Student: The target is the putative HNH nuclease YajD: MSEYKTIEQKRKFYKSTGWKKLRQLALERDNHECQWCKKDGKVTHKDAATLEIDHVKEIEDYPELAYDLENLRTLCKHHHNKRHNRFDGKATKGINWDDEKW

The starting minibinder is: SMSLKELIDKGWDLMIEGQILLMKGSKESLEEMKEIAEEIMELREEIIEKYENNDDDDDDDDALEEFRQFFNNYFLRILESLVEKMVAKLQ

Predicted structure:
Amino acid sequence: MSEYKTIEQKRKFYKSTGWKKLRQLALERDNHECQWCKKDGKVTHKDAATLEIDHVKEIEDYPELAYDLENLRTLCKHHHNKRHNRFDGKATKGINWDDEKW
Amino acid sequence: SMSLKELIDKGWDLMIEGQILLMKGSKESLEEMKEIAEEIMELREEIIEKYENNDDDDDDDDALEEFRQFFNNYFLRILESLVEKMVAKLQ
């Protein structure tokens, strides 16, 4: 059974070929736009902000959904930080969850 | 014949193709999903045979182990979920 609880397990997941392919598919599905900005009536495209793919249900608790496209959404850096309680103006204390660094 | 790494990469492509078919959600997509499932089953058999008969190619052990766990632990559940979502989308 695959688990994604330790830092090393998550690193292996985000480096996997399957994640890289799925990440690209999720970005294309979302037209390279932040989905939370879109709900606010704004357009935040990849040309305007760094976009990250967020797991709606965390892979630590839902490892069976790690590779499920419907469990993915595109968020800009700001909304990704906000979703994980990493507010602008406060230093992050946790691990960098940016999929670009794996 | 394809290397073990190429077979694993093909497995990921088949999984991605299955998820694209789910997004389409047509009756024709259900038949294509069945074909994808059959291809994944055949691919799994080939990877098992090659993995058990060949213990070299260890440079990507972490990726190979994760993908092997995917086939052994998630394969049927992912396929059942995709089929169930497809059936739900059609009626």

How does it sit?

Tutor: The structures are computed rather than measured, so every effect on binding is a prediction too. On binder helix 1, D9 and D13 form salt bridges with target K21, and W12 rests against target T17, G18, K21 and Y67. Binder I16, I20 and M23 cover target K21, L22, L25, R29 and L69, while Q19 hydrogen-bonds to the target backbone at Y67 and L69.

On helix 3, D62 lies near target E8 and K12, and E66 hydrogen-bonds to target Y4. Binder loop residue N73 touches target M1. On helix 4, Y74 meets target S2 and P63, and K85 pairs with target D68 and E70. This design is our first reference.

Student: Does Q19A+R77F undermine what the reference already does well?

Tutor: Yes, predicted binding suffers badly, and no reliable pose emerges. Binder R77 only grazes target M1 and E64, whereas Q19 makes backbone hydrogen bonds that alanine cannot. That loss is the likely cause, though both substitutions arrive together.

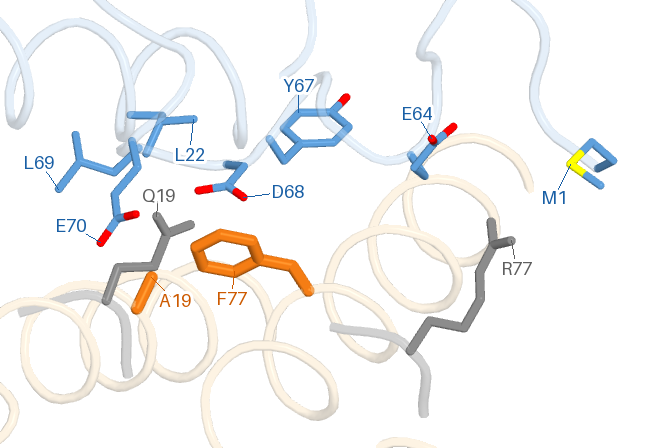
Q19A+R77F on the reference pose near target M1, E64, Y67 and L69, with old side chains gray, new ones orange and target residues blue. Here and below, any dashes link polar atoms that lie close in one sampled model; the text follows the consensus of the predictions, so the two can differ.

Student: Any binding penalty from F67Y+R77F+I78H+S81Y?

Tutor: None; it's a predicted bonus, and this mutant becomes the reference. On helix 4, F77 now lies against target M1 and E64. Previously unengaged positions join in: H78 brushes target E64, Y67 and D68, and Y81 hydrogen-bonds to D68. Binder position 67, on helix 3, still makes no lasting contact. The rings plausibly fill space along helix 4, but the pose shifts and some contacts vanish, so no single substitution earns the credit.

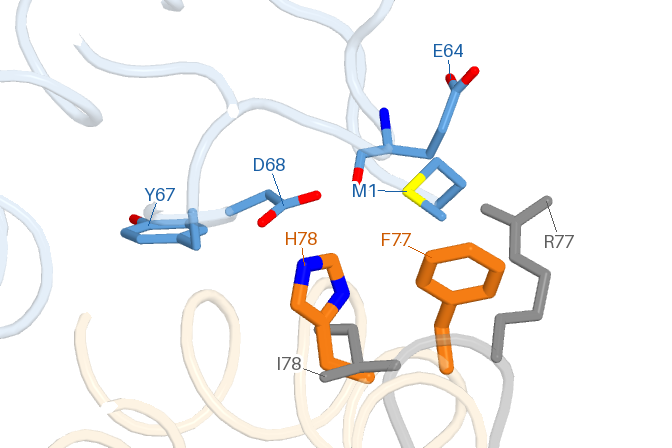
R77F and I78H beside target M1, E64, Y67 and D68.

Student: Is the effect of M15L on affinity positive, negative, or null?

Tutor: Negative, as modelled. Neither side chain at this helix 1 position steadily touches the target. Elsewhere, binder E66 gains a salt bridge to target K12, but D9 loses target K21 and M23 loses target R29, suggesting an indirect disturbance of helix 1.

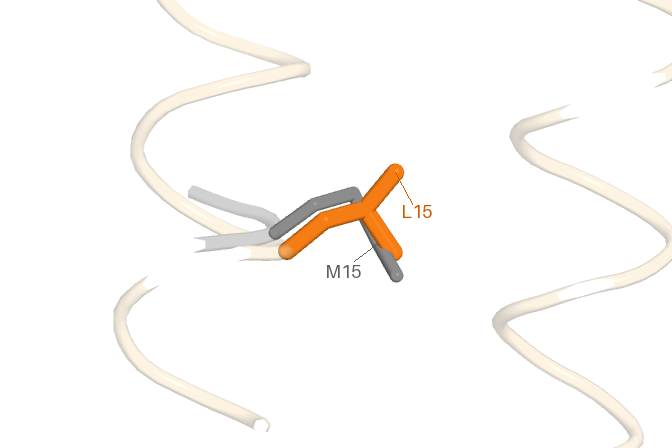
M15L, with no target residue near enough to draw.

Student: Would the E65I+E66Q+Y81K+K85Q mutant hurt the binder's grip?

Tutor: Yes, it is expected to weaken greatly, with no dependable placement. In the reference, binder E65 skims target K12, E66 now hydrogen-bonds to target T17, and Y81 and K85 engage the target's acidic D68/E70 patch. Disrupting both polar sites probably costs too much, though the blame can't be apportioned.

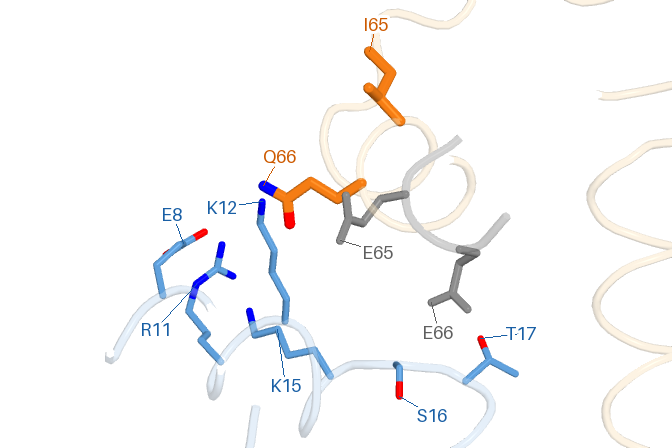
E66Q and E65I on the reference pose near target K12, S16 and T17.

Student: Does W12Q+E80M favour binding or disfavour it?

Tutor: It strongly disfavours it in the prediction, leaving the pose uncertain. Binder E80, on helix 4, has no stable target partner, so suspicion falls on W12Q. Glutamine lacks the broad ring that covers target T17, G18, K21 and Y67.

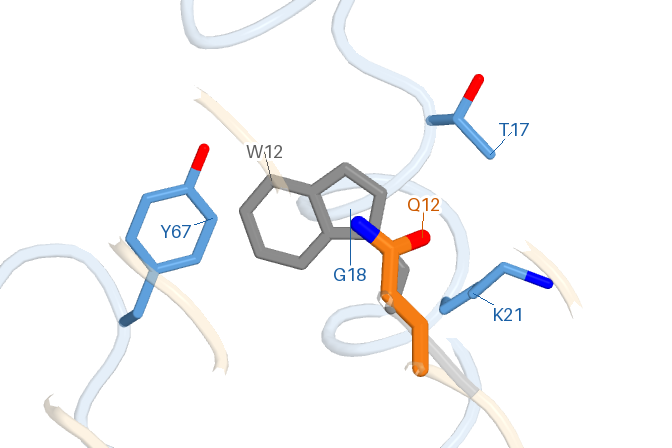
W12Q beside target T17, G18, K21 and Y67.

Student: Does D59E+Y74E undermine the reference?

Tutor: No, it is predicted to build on it, and becomes the new reference. Binder loop position 59 stays unengaged. Binder Y74 leans on target Y67, whereas E74 hydrogen-bonds to target Y4 and Y67, and binder H78 also gains a bond to Y4. A carboxylate suits tyrosine hydroxyls, making Y74E the likelier contributor, although it isn't tested alone.

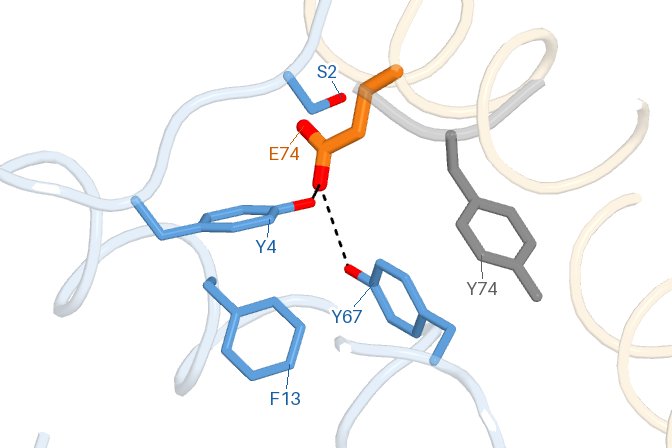
Y74E, with the old binder laid onto the new pose, near target S2, Y4, F13 and Y67.

Student: Any binding penalty from W12V?

Tutor: Yes, a large predicted penalty, with no trustworthy pose. This isolates binder W12. Target G18 has no side chain, leaving room for a flat ring against the helix, and valine is presumably too small to span that patch.

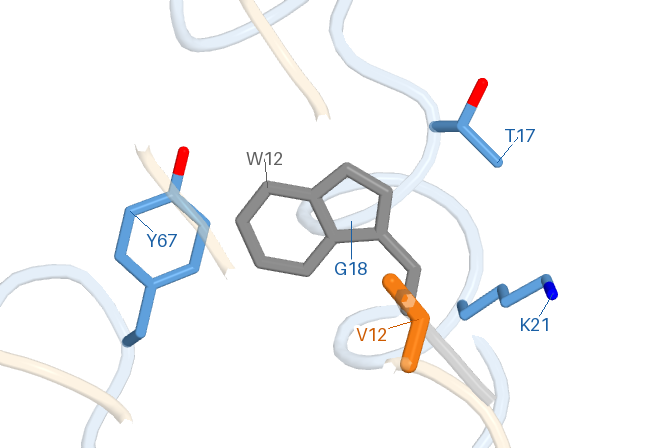
W12V beside target T17, G18, K21 and Y67.

Student: Is the effect of E66D positive, negative, or null?

Tutor: Negative for computed affinity. Binder E66 hydrogen-bonds to both the side chain and backbone of target T17, while D66 holds neither. Aspartate keeps the charge but is one carbon shorter, so reach seems to matter.

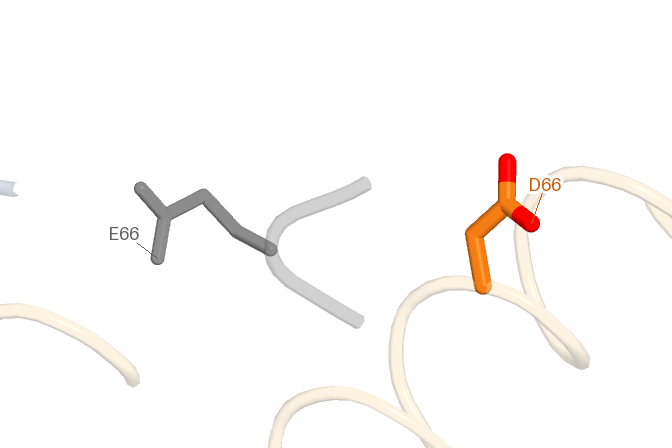
E66D, with the old binder laid onto the new pose and no target residue close enough to show.

Student: Would L79F hurt the binder's grip?

Tutor: No, it is predicted to improve it, and the reference now includes F79. Neither residue at this helix 4 position keeps contact with the target. Yet binder I16, Q19 and M23 regain contact with target L25, L22 and R29 respectively, while E74 lets go of target Y4. Perhaps the larger ring adjusts the binder's internal packing and seats helix 1 better.

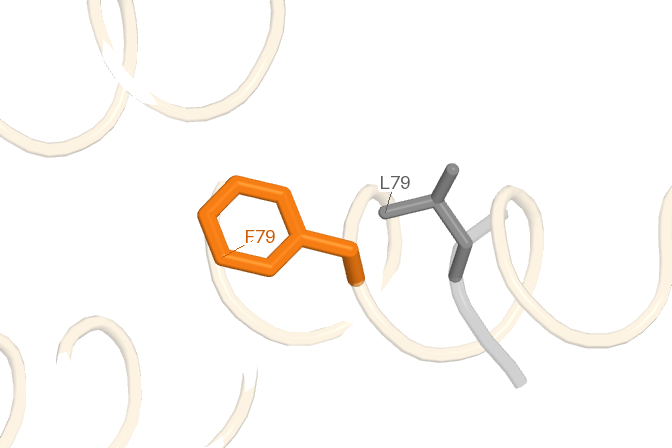
L79F, with no target residue within drawing range.

Student: Does Q69R favour binding or disfavour it?

Tutor: Disfavours it, by prediction. On helix 3, Q69 hardly reaches target Y67, while R69 hydrogen-bonds to it. The contacts don't explain the decline, and an extra hydrogen bond evidently guarantees nothing.

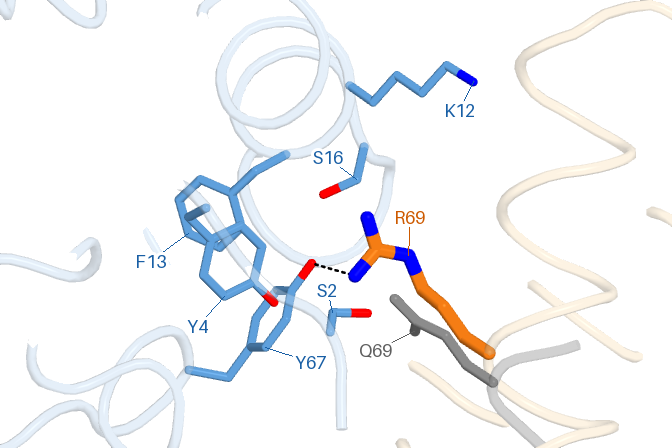
Q69R near target Y4, K12, F13 and Y67.

Student: Does I16S+Q19R+I20L+L82I undermine the reference's hold?

Tutor: Yes, severely in the model, which finds no convincing pose. Binder I16, Q19 and I20 cover the target's L22, L25 and L69, while L82 on helix 4 only brushes target D68. Serine removes hydrophobic bulk and arginine may not fit glutamine's backbone site, but these effects can't be separated.

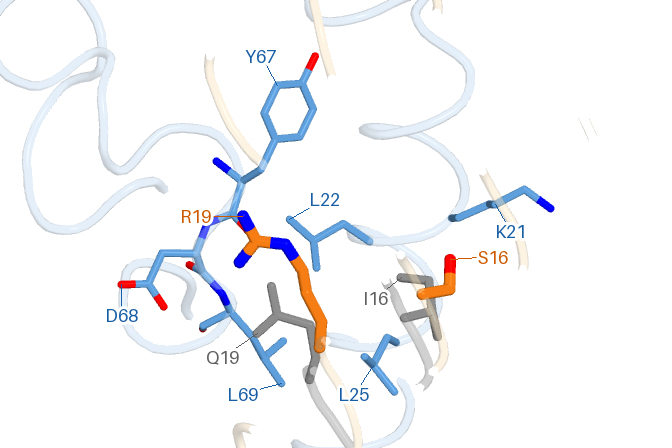
Q19R and I16S on the reference pose near target K21, L22, L25, Y67 and L69.

Student: Any binding penalty from K85M?

Tutor: Yes, a heavy one is predicted. Binder K85 forms salt bridges with target D68 and E70, and M85 keeps no contact. Methionine is similar in length but neutral, which points to the positive charge as what this patch needs.

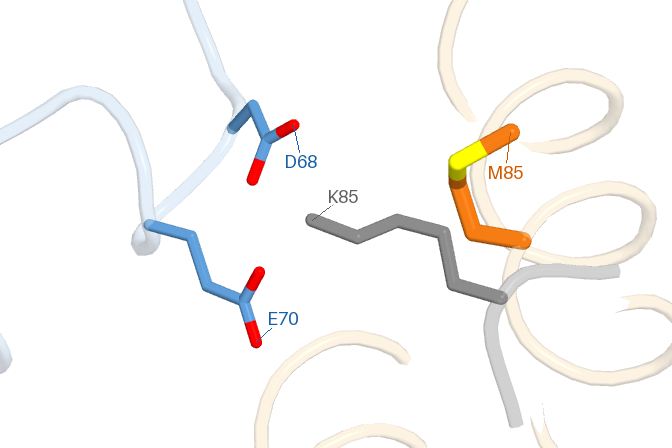
K85M beside target D68 and E70.

Student: Is E66L positive, negative, or null for affinity?

Tutor: Strongly negative, as computed. Leucine only grazes target T17, and its side chain cannot hydrogen-bond. Together with E66D, this suggests the position needs both a polar tip and enough length to deliver it.

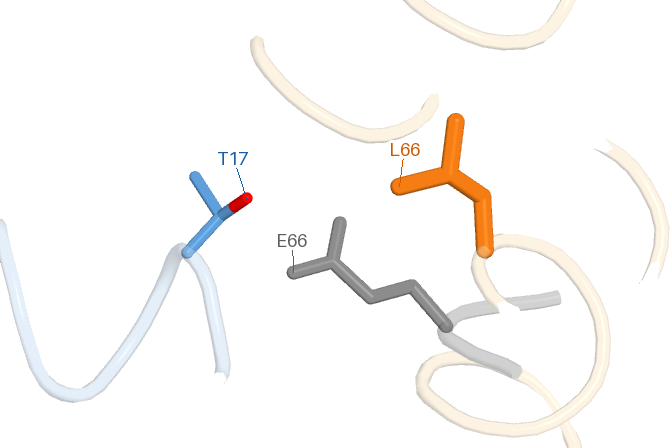
E66L near target T17, with the old binder laid onto the new pose.

Student: Would the M15L+I20V mutant hurt the grip?

Tutor: Yes, modelled binding weakens sharply. Binder V20 still touches target L25, and L15 now reaches target Y67, but binder I16 and M23 lose target L25 and R29. Helix 1 may sit less snugly. M15L is unfavourable alone in an earlier reference, so I20V can't simply take the blame.

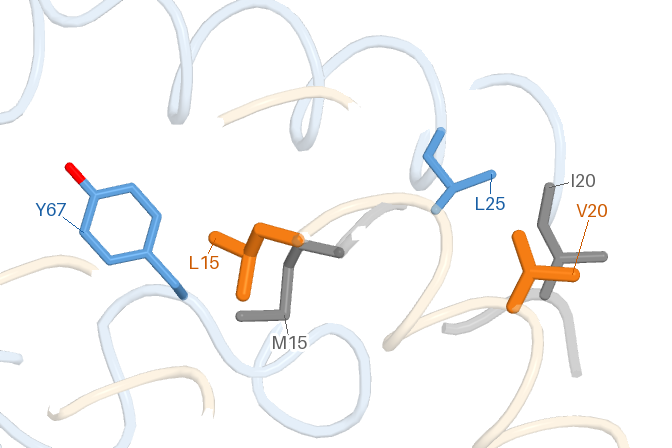
I20V and M15L beside target L25 and Y67.

Student: Does K85R favour binding or disfavour it?

Tutor: The prediction disfavours it. Arginine retains the salt bridges to target D68 and E70 and adds packing against E70, so the contacts offer no clear reason. The loss is smaller than with methionine, consistent with charge mattering most and lysine's shape fitting better.

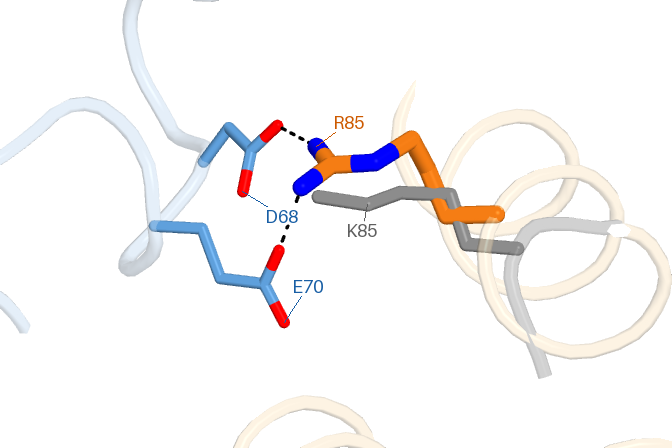
K85R beside target D68 and E70.

Student: Does W12V+Q19A undermine what the reference does well?

Tutor: Yes, predicted binding falls steeply, and the placement is unresolved. The binder loses both its ring over target G18 and the amide that holds the backbone of target Y67 and L69. W12V is very damaging alone, so Q19A's share remains unknown.

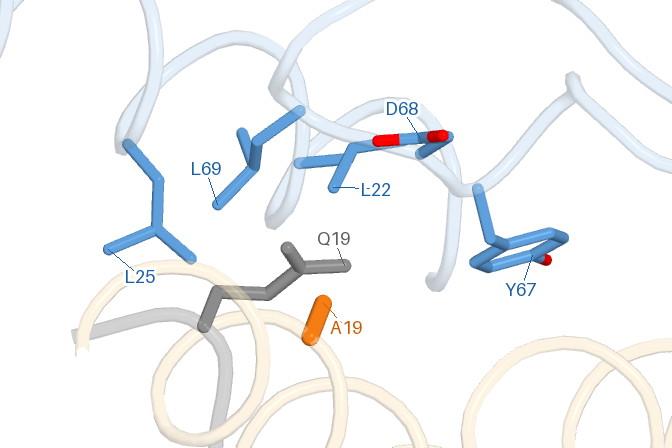
Q19A near target L22, L25, Y67 and L69.

Student: Any binding penalty from M23F+E66K+Q69F+E74H?

Tutor: Yes, a large computed penalty, with no credible pose. In the reference, binder M23 meets target R29 and L69, E66 holds target T17, Q69 skims target Y67, and E74 now hydrogen-bonds to target S2. Reversing E66's charge is a plausible culprit given the other mutants there, but any of these substitutions could contribute.

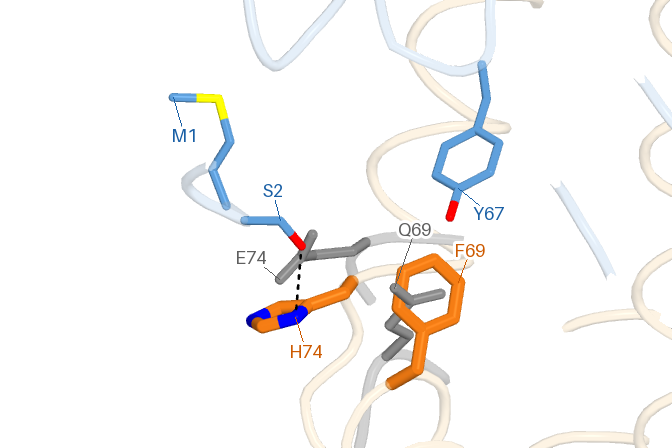
E74H and Q69F near target M1, S2 and Y67.

Student: Is the effect of Q19N+L22Y positive, negative, or null?

Tutor: Negative for predicted affinity. Binder N19 keeps the backbone hydrogen bonds but loses contact with target L22 and L25. The binder's own L22, on helix 1, only brushes target E70, whereas Y22 hydrogen-bonds to it. The shorter amide's lost packing may outweigh that gain, though neither substitution is isolated.

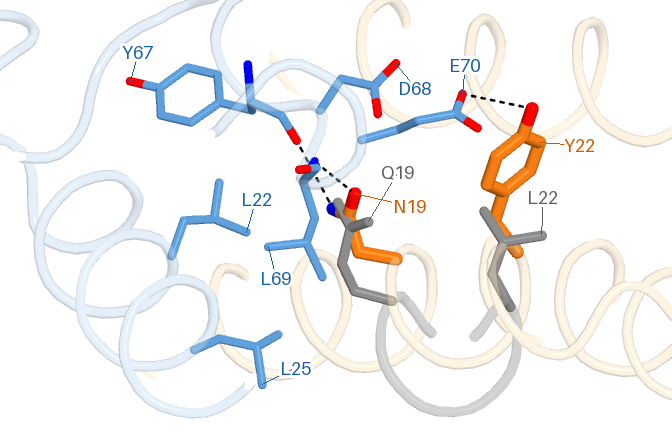
Q19N+L22Y near target L22, L25, Y67, L69 and E70.

Student: Which design comes out best?

Tutor: The one carrying D59E+F67Y+Y74E+R77F+I78H+L79F+S81Y. It is predicted to bind far better than the start, with a confidently modelled interface: SMSLKELIDKGWDLMIEGQILLMKGSKESLEEMKEIAEEIMELREEIIEKYENNDDDDEDDDALEEYRQFFNNEFLFHFEYLVEKMVAKLQ

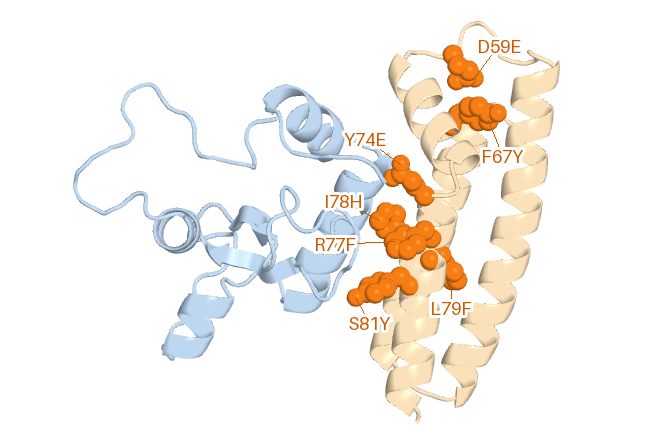
The final complex, with the target pale blue, the binder pale orange and side chains that differ from the start as orange spheres.

Student: What does this target want from a binder?

Tutor: On helix 1, the predictions favour a broad aromatic ring at W12 over target G18, and acidic D9 and D13 beside target K21. Hydrophobic I16, I20 and M23 cover the target's leucines, and Q19 supplies an amide long enough to pack there while bonding to the backbone of target Y67 and L69.

They also favour glutamate at binder 66 for target T17, glutamate at 74 for target S2, and lysine at 85 for target D68 and E70. Binder rings F77, H78 and Y81, supported only as a group, cover target M1, E64, L65 and Y67. Away from direct contact, binder M15 and F79 are each preferred to leucine.

Avoid shrinking binder W12, shortening E66 or making it hydrophobic, and neutralising K85. Be wary of replacing Q19, since every mutant that does so fares worse. Even conservative swaps, or ones that add a hydrogen bond, can lower predicted affinity.